# Nanobody design against an XRE family transcriptional regulator

Target, an XRE family transcriptional regulator from Eubacteriales: MPIRYKVNIIAALKEAGYSTYKLRKEKLLGEATLQKFRNEELVSWDNIATVCQLLCCQPGDLMEYIPEQPHPQEGV

Starting nanobody, numbered sequentially rather than by an antibody scheme: QVQLAESGGGLVQPGGSLRLSCSASGGDISKDLLGWYRQAPGKQRELVASITDEETGLTNYADSVKGRFTISRDNVEKRVYLEMNNLKPEDTAVYYCNALRRLVSYWGQGTQVTVSS

This is the structural model for those sequences.
């Protein structure tokens, strides 16, 4: 996956005072989206924007582009 | 890099009020997540209140302080405030000012608040 998260988004939100319970209760992020963050899966740009608003950051603070390596080393 | 300094702590009786102030220097804080955290002896540091960037101004409060504490920011004077009303002994802690930008936190040295008769 050439785009990946460079921070644990759930942990960052919790550190900033947004538990997963509070995020669902205030209808900021749904359970399906939270599960995708836990699994480091793609979410909508609207969901990324919500995280950026709550953390006062930019998308580039949350994710990075990693070029594919065609060499015979193991991908992890 | 932002430098933060807290003031306004002290000894107060239960039911009293206190206003904490945090001044920022060395940078603009208009785009930062600003917050107040506290740590009581033997406990982990916890969020008390936060306020997002000046454009959005979204506030967040710990359940234990809702209705009693108010966070505000003054972006012209580069300050963040915590108005604390109806103080209780369990509010006794060191209070820390925090600024978060690009997922990097900057902390003040802390100010002691003691609520006791």
């Amino acid at each position: 996956m050439p785009i990946r998260y460079k921070v644990n988004i759930i942990a960052a939100l919790k550190e900033a005072g947004y538990s997963t319970y509070k995020l669902r209760k205030e209808k900021l992020l749904g359970e399906a989206t939270l599960q995708k963050f836990r699994n480091e899966e793609l979410v909508s740009w609207d969901n990324i924007a919500t995280v950026c608003q709550l953390l006062c950051c930019q998308p580039g603070d949350l994710m990075e582009y990693i070029p594919e390596q065609p060499h015979p080393q193991e991908g992890v | 890099q932002v430098q933060l300094a807290e003031s306004g702590g002290g000894l107060v009786q239960p039911g009293g009020s206190l206003r904490l102030s945090c001044s920022a220097s060395g940078g603009d804080i208009s785009k930062d997540l600003l917050g107040w955290y506290r740590q009581a002896p033997g406990k982990q540091r916890e969020l008390v209140a936060s306020i997002t960037d000046e454009e959005t101004g979204l506030t967040n409060y710990a359940d234990s302080v809702k209705g009693r504490f108010t966070i505000s920011r003054d972006n012209v004077e580069k300050r963040v405030y915590l108005e604390m009303n109806n103080l209780k002994p369990e509010d006794t802690a060191v209070y820390y000012c925090n600024a978060l930008r690009r997922l990097v936190s900057y902390w003040g040295q802390g100010t002691q608040v003691t609520v006791s008769s």

All structures and binding outcomes here are computed predictions, with no affinity measurements behind them.

Mutant 1. L58R + L100P is expected to greatly reduce affinity relative to the starting design. Binder L58 in CDR2 lies lightly against target Y18 and L54, and L100 in CDR3 grazes target L55. The mutant cannot be placed reliably on the target. A charge beside hydrophobic residues or a proline constraining the CDR3 backbone could each be responsible.

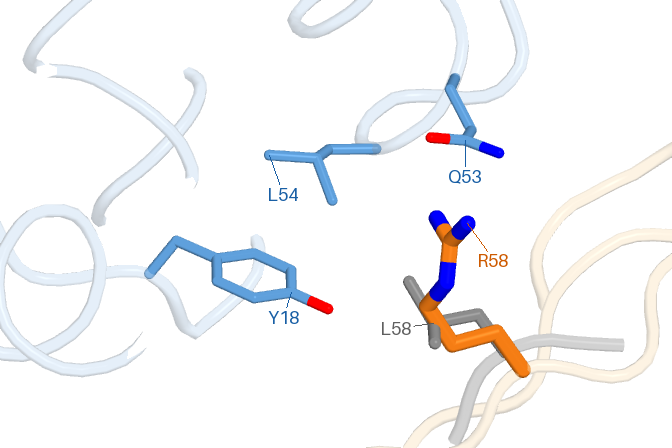
L58R near target Y18, Q53 and L54, overlaid on the earlier pose, with the old side chain gray, the new one orange and target residues blue. The close-ups each come from a single predicted structure, whose polar contacts are dashed; only those that persist from model to model count as bonds in the text.

Mutant 2. With L100I + R102G, predicted binding is much weaker. In CDR3, binder R102 rests against target D61 and forms a salt bridge with it, which glycine cannot do. Isoleucine keeps position 100 hydrophobic but branches closer to the backbone. Losing the arginine seems the larger change, although no dependable complex emerges to confirm this.

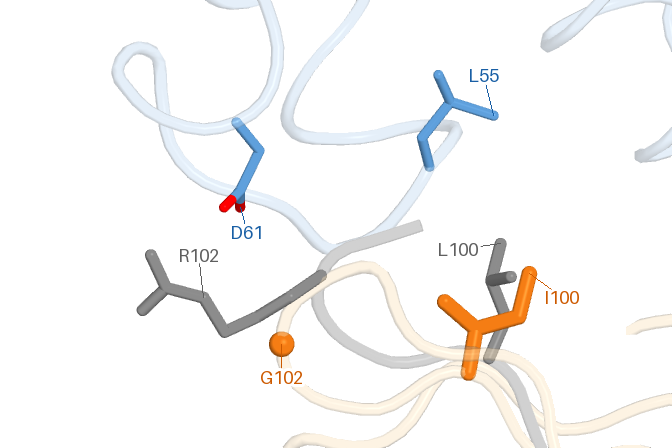
R102G + L100I overlaid on the earlier pose, with target L55 and D61.

Mutant 3. K31N + L103G is expected to be a far weaker binder. K31 in CDR1 only brushes target C56, whereas L103 in CDR3 nestles among target V7, L55, C57 and D61. The mutant's binding position is uncertain, but glycine would leave this mostly hydrophobic patch uncovered, a plausible main cause.

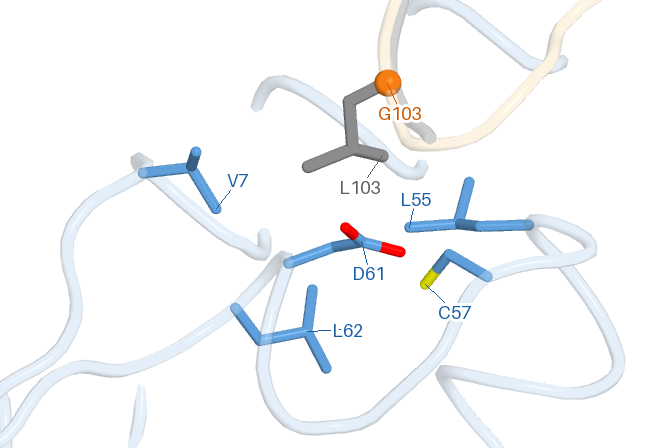
L103G overlaid on the earlier pose, with target V7, L55, C57, D61 and L62.

Mutant 4. R102K + L103T is expected to reduce affinity sharply, and again yields no trustworthy complex. Lysine keeps the positive charge facing target D61 but lacks arginine's broad hydrogen-bonding head. Threonine is shorter and more polar than leucine, so it probably covers target V7, L55 and C57 poorly. The starting design remains the working design.

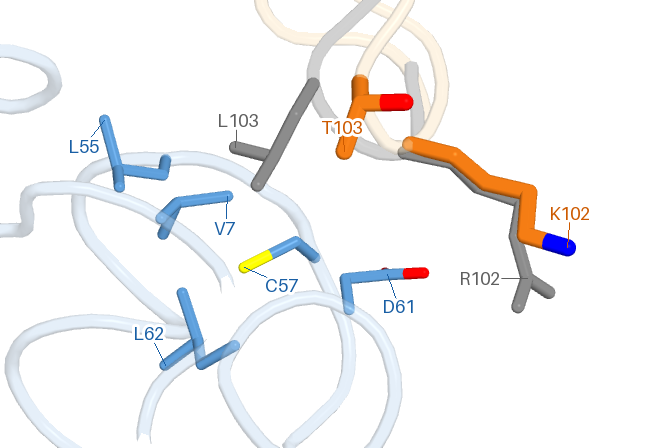
L103T + R102K overlaid on the earlier pose, with target V7, L55, C57, D61 and L62.

Mutant 5. T56H + L100R is expected to greatly enhance affinity. In CDR2, the close contact of binder T56 with target Q53 becomes a light one with histidine. Position 100 trades its slight contact with target L55 for loose ones with A12, E15 and A16. Arginine may suit the negative charge of E15, though no salt bridge appears. Binder L33 also gains packing against target L55, and binder L58 against Q53, so the benefit may be partly indirect. Neither mutation can be credited alone, and both enter the working design.

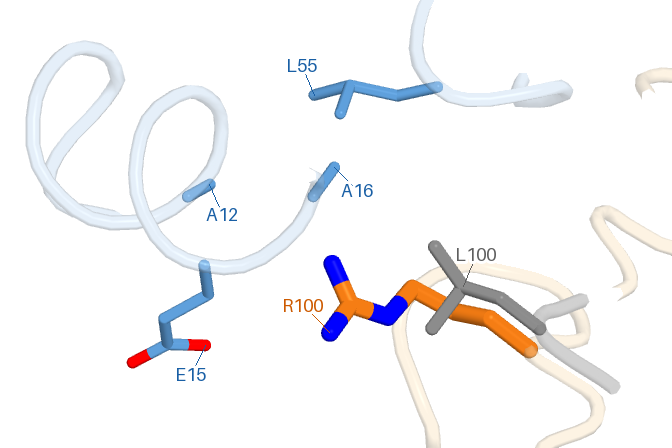
L100R with target A12, E15, A16 and L55.

Mutant 6. Predicted binding is weaker for S50T + R100M than for the working design. Position 50 in CDR2 just reaches target A16 as either serine or threonine. Methionine at 100 settles against target L55, giving up arginine's loose contacts with A12, E15 and A16. The hydrophobic contact may not repay the loss of charge near E15, though threonine's extra methyl could also matter.

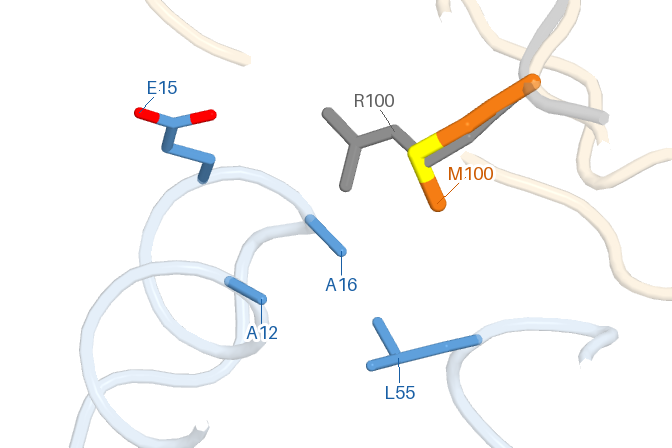
R100M with target A12, E15, A16 and L55.

Mutant 7. L33M + L103Y is expected to be a much weaker binder. L33 in CDR1 sits against target L55 and C56, and methionine offers a longer, more flexible hydrophobic chain there. Tyrosine at 103 brings a large ring and a hydroxyl to the patch around target V7 and C57. It may fit poorly, but the mutant's placement is too doubtful to tell.

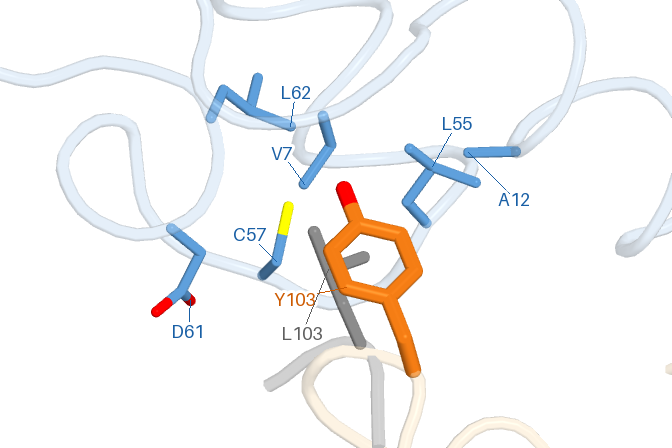
L103Y with target V7, A12, L55, C57, D61 and L62.

Mutant 8. H56N + L103F is expected to reduce affinity substantially. Binder N56 makes closer contact with target Q53 than histidine does and hydrogen bonds to it. F103 keeps target L55, C57 and D61, loses V7, and reaches A12 and L62. Elsewhere, binder L33 loses its packing with target L55, and framework L47 with target G17. The bulky ring may shift the nanobody enough to outweigh these local gains.

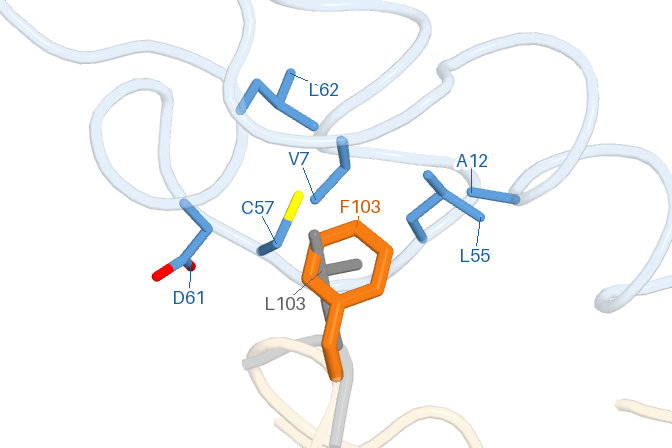
L103F with target V7, A12, L55, C57, D61 and L62.

Mutant 9. For R100Y + L103T, predicted binding is far weaker, with no reliable arrangement of the two proteins. Tyrosine removes the positive charge near target E15, and threonine shrinks the side chain covering target V7, L55 and C57. The shared L103T in mutants 4 and 9 casts suspicion on threonine without isolating it.

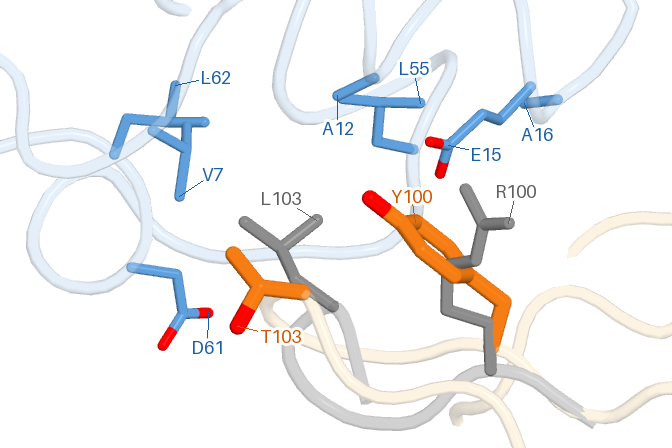
L103T + R100Y overlaid on the earlier pose, with target V7, A12, E15, A16, L55, D61 and L62.

Mutant 10. L58R + L103G is expected to be a much weaker binder. Binder R58 gives up leucine's packing against target Q53 and only skims Y18, L28 and L54. G103 keeps no consistent contact with the target, so leucine's hold on V7, L55, C57 and D61 is gone. This supports the idea that position 103 is a hydrophobic anchor.

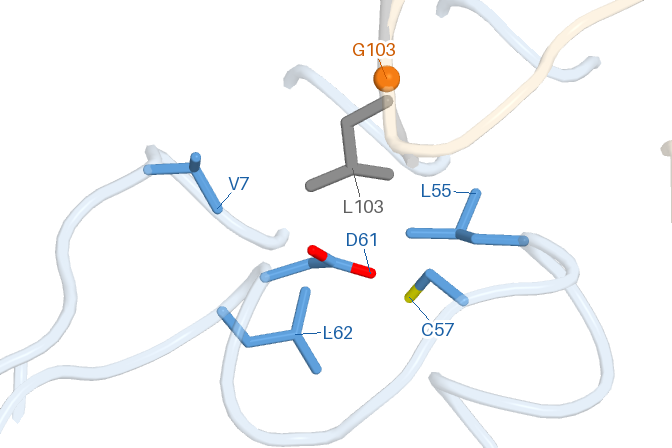
L103G with target V7, L55, C57, D61 and L62.

Mutant 11. L33M + R100Q is expected to reduce affinity. Binder M33 preserves leucine's contacts with target L55 and C56, which makes tyrosine the likelier problem in mutant 7. Q100 leaves target A12, E15 and A16 to hydrogen bond with the L55 backbone, and binder N60 gains a hydrogen bond to the target A16 backbone. The new bonds do not explain the decline, but lost charge near E15 might, as in mutant 6.

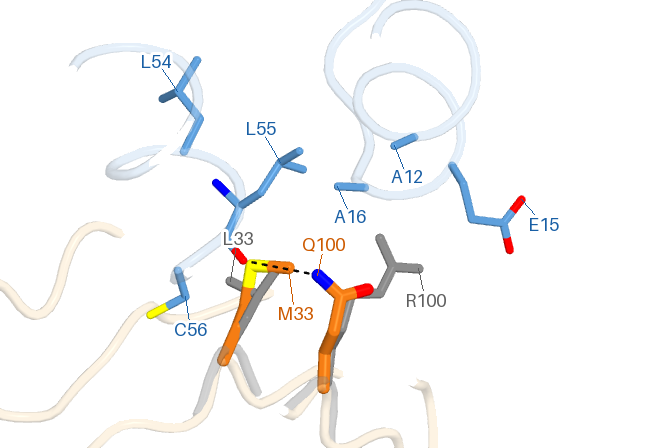
L33M + R100Q with target A12, E15, A16, L54, L55 and C56.

Mutant 12. Predicted binding is much weaker with L33Y + R100H, and the mutant has no well-defined place on the target. Tyrosine may be too bulky where binder L33 meets target L55 and C56. Histidine is shorter than arginine and mostly neutral, so it would offer little attraction to target E15.

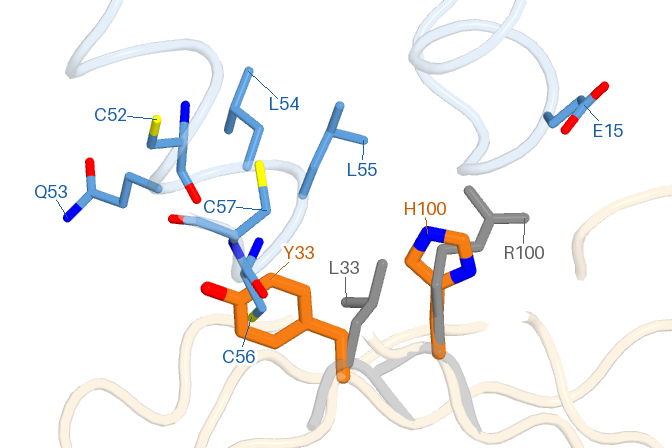
L33Y + R100H overlaid on the earlier pose, with target E15, C52, Q53, L54, L55, C56 and C57.

Mutant 13. D32S + T52E is expected to reduce affinity greatly. In CDR1, S32 loses the aspartate's faint contact with target C56, while E52 in CDR2 lies against C56 as threonine does. Binder H56 now meets that cysteine too, and binder D63 forms a salt bridge with target K25 but approaches the like-charged E26. Binder L33 loses target L55, and binder N60 loses its hydrogen bond to the target G17 backbone. Accommodating the longer, charged glutamate may displace the interface.

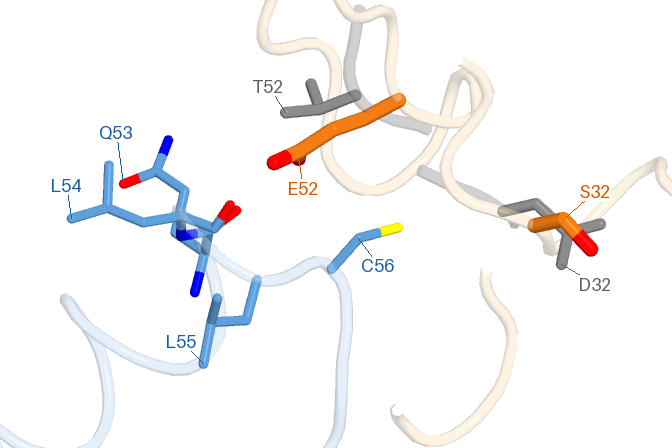
T52E + D32S with target Q53, L54, L55 and C56.

Mutant 14. S50D + T52F is expected to be a far weaker binder. Aspartate puts a charge where binder S50 grazes the nonpolar target A16, and phenylalanine puts a large ring where T52 meets target C56. Either could disrupt the fit, and the modelled complex is too uncertain to distinguish them.

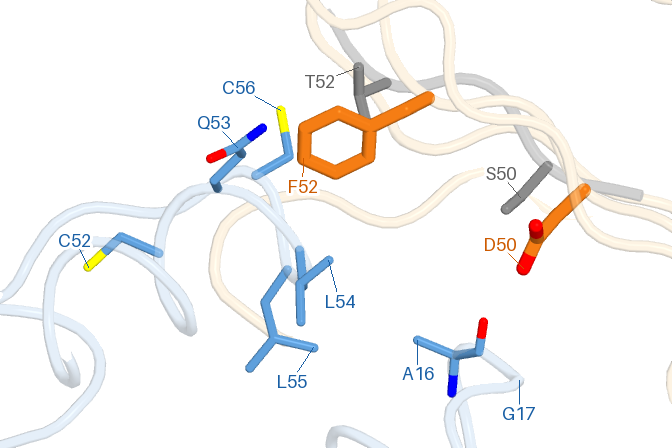
T52F + S50D overlaid on the earlier pose, with target A16, G17, C52, Q53, L54, L55 and C56.

Mutant 15. T52G + E54S leaves predicted binding about the same. Binder G52 retains only a slight contact with target C56, and CDR2 position 54 has no lasting target contact before or after. Binder R100 draws closer to target A16, perhaps compensating. Position 52 seems to tolerate shrinking better than enlargement. The working design stays as it is.

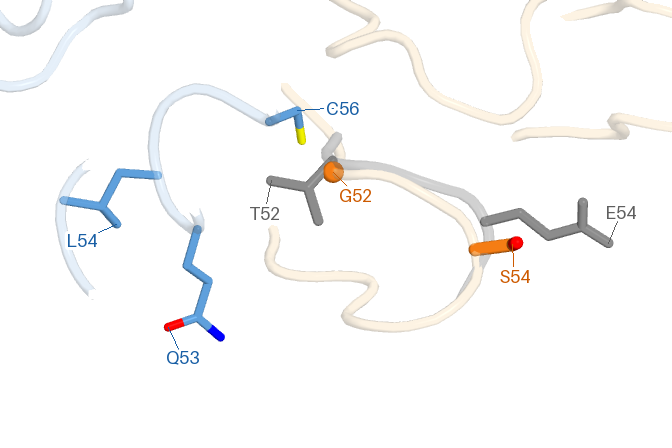
T52G + E54S with target Q53, L54 and C56.

Mutant 16. D32S + R102H is expected to enhance affinity. Binder position 32 touches target C56 lightly both before and after. H102 stays against target D61, with a hydrogen bond replacing arginine's salt bridge, so a full positive charge appears unnecessary there. The compact ring may fit better, or removing the charge at 32 may help, but the contacts do not settle which. Both mutations join the working design, and the presence of D32S here points to T52E as the likelier liability in mutant 13.

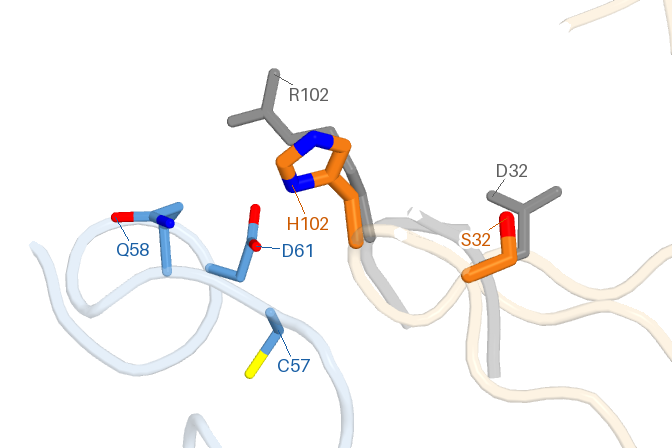
R102H + D32S with target C57, Q58 and D61.

The best design overall is mutant 16, which carries D32S + T56H + L100R + R102H. Its predicted binding is much stronger than that of the starting design, with moderate confidence in the modelled interface.

Final sequence: QVQLAESGGGLVQPGGSLRLSCSASGGDISKSLLGWYRQAPGKQRELVASITDEEHGLTNYADSVKGRFTISRDNVEKRVYLEMNNLKPEDTAVYYCNARRHLVSYWGQGTQVTVSS

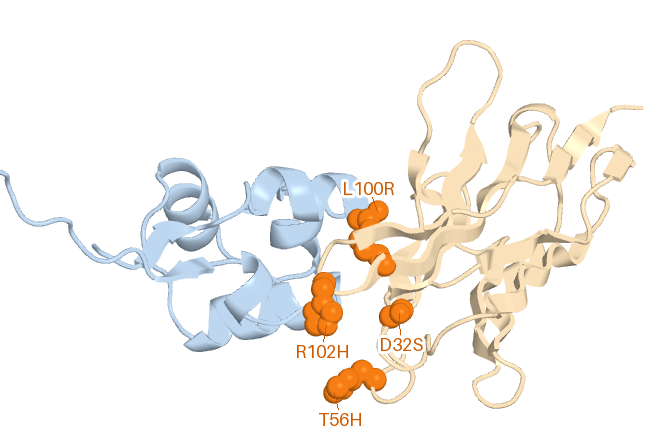
The final complex, with the target pale blue, the binder pale orange and side chains that differ from the start as orange spheres.

The predictions favor a binder that covers the target surface around L55, C56 and C57 with medium-sized hydrophobic side chains. Binder L103 appears central, also reaching target V7 and D61. Every mutant with glycine, threonine, phenylalanine or tyrosine there is expected to bind much more weakly, although each carries a second mutation. Binder L33 covers target L55 and C56, with a small residue at 52 beside C56.

Around this patch, the predictions favor a hydrogen-bonding partner for target D61 at binder position 102, best seen with histidine alongside S32, and arginine at 100 near target E15, introduced alongside H56. The nanobody framework supplies the rest and is never mutated here. Its Y37 hydrogen bonds to the target E15 backbone, and its L47 rests on target G17. Binder N60 lies against target Y18 and hydrogen bonds to the G17 backbone and to K22, which also bonds to the backbone of binder Y61.

On the same paired evidence, the binder changes to avoid are aromatic rings at 33, 52 or 103, acidic residues at 50 or 52, arginine at 58, and loss of L103 or R100. Added hydrogen bonds alone do not ensure stronger predicted binding, especially when existing packing is lost.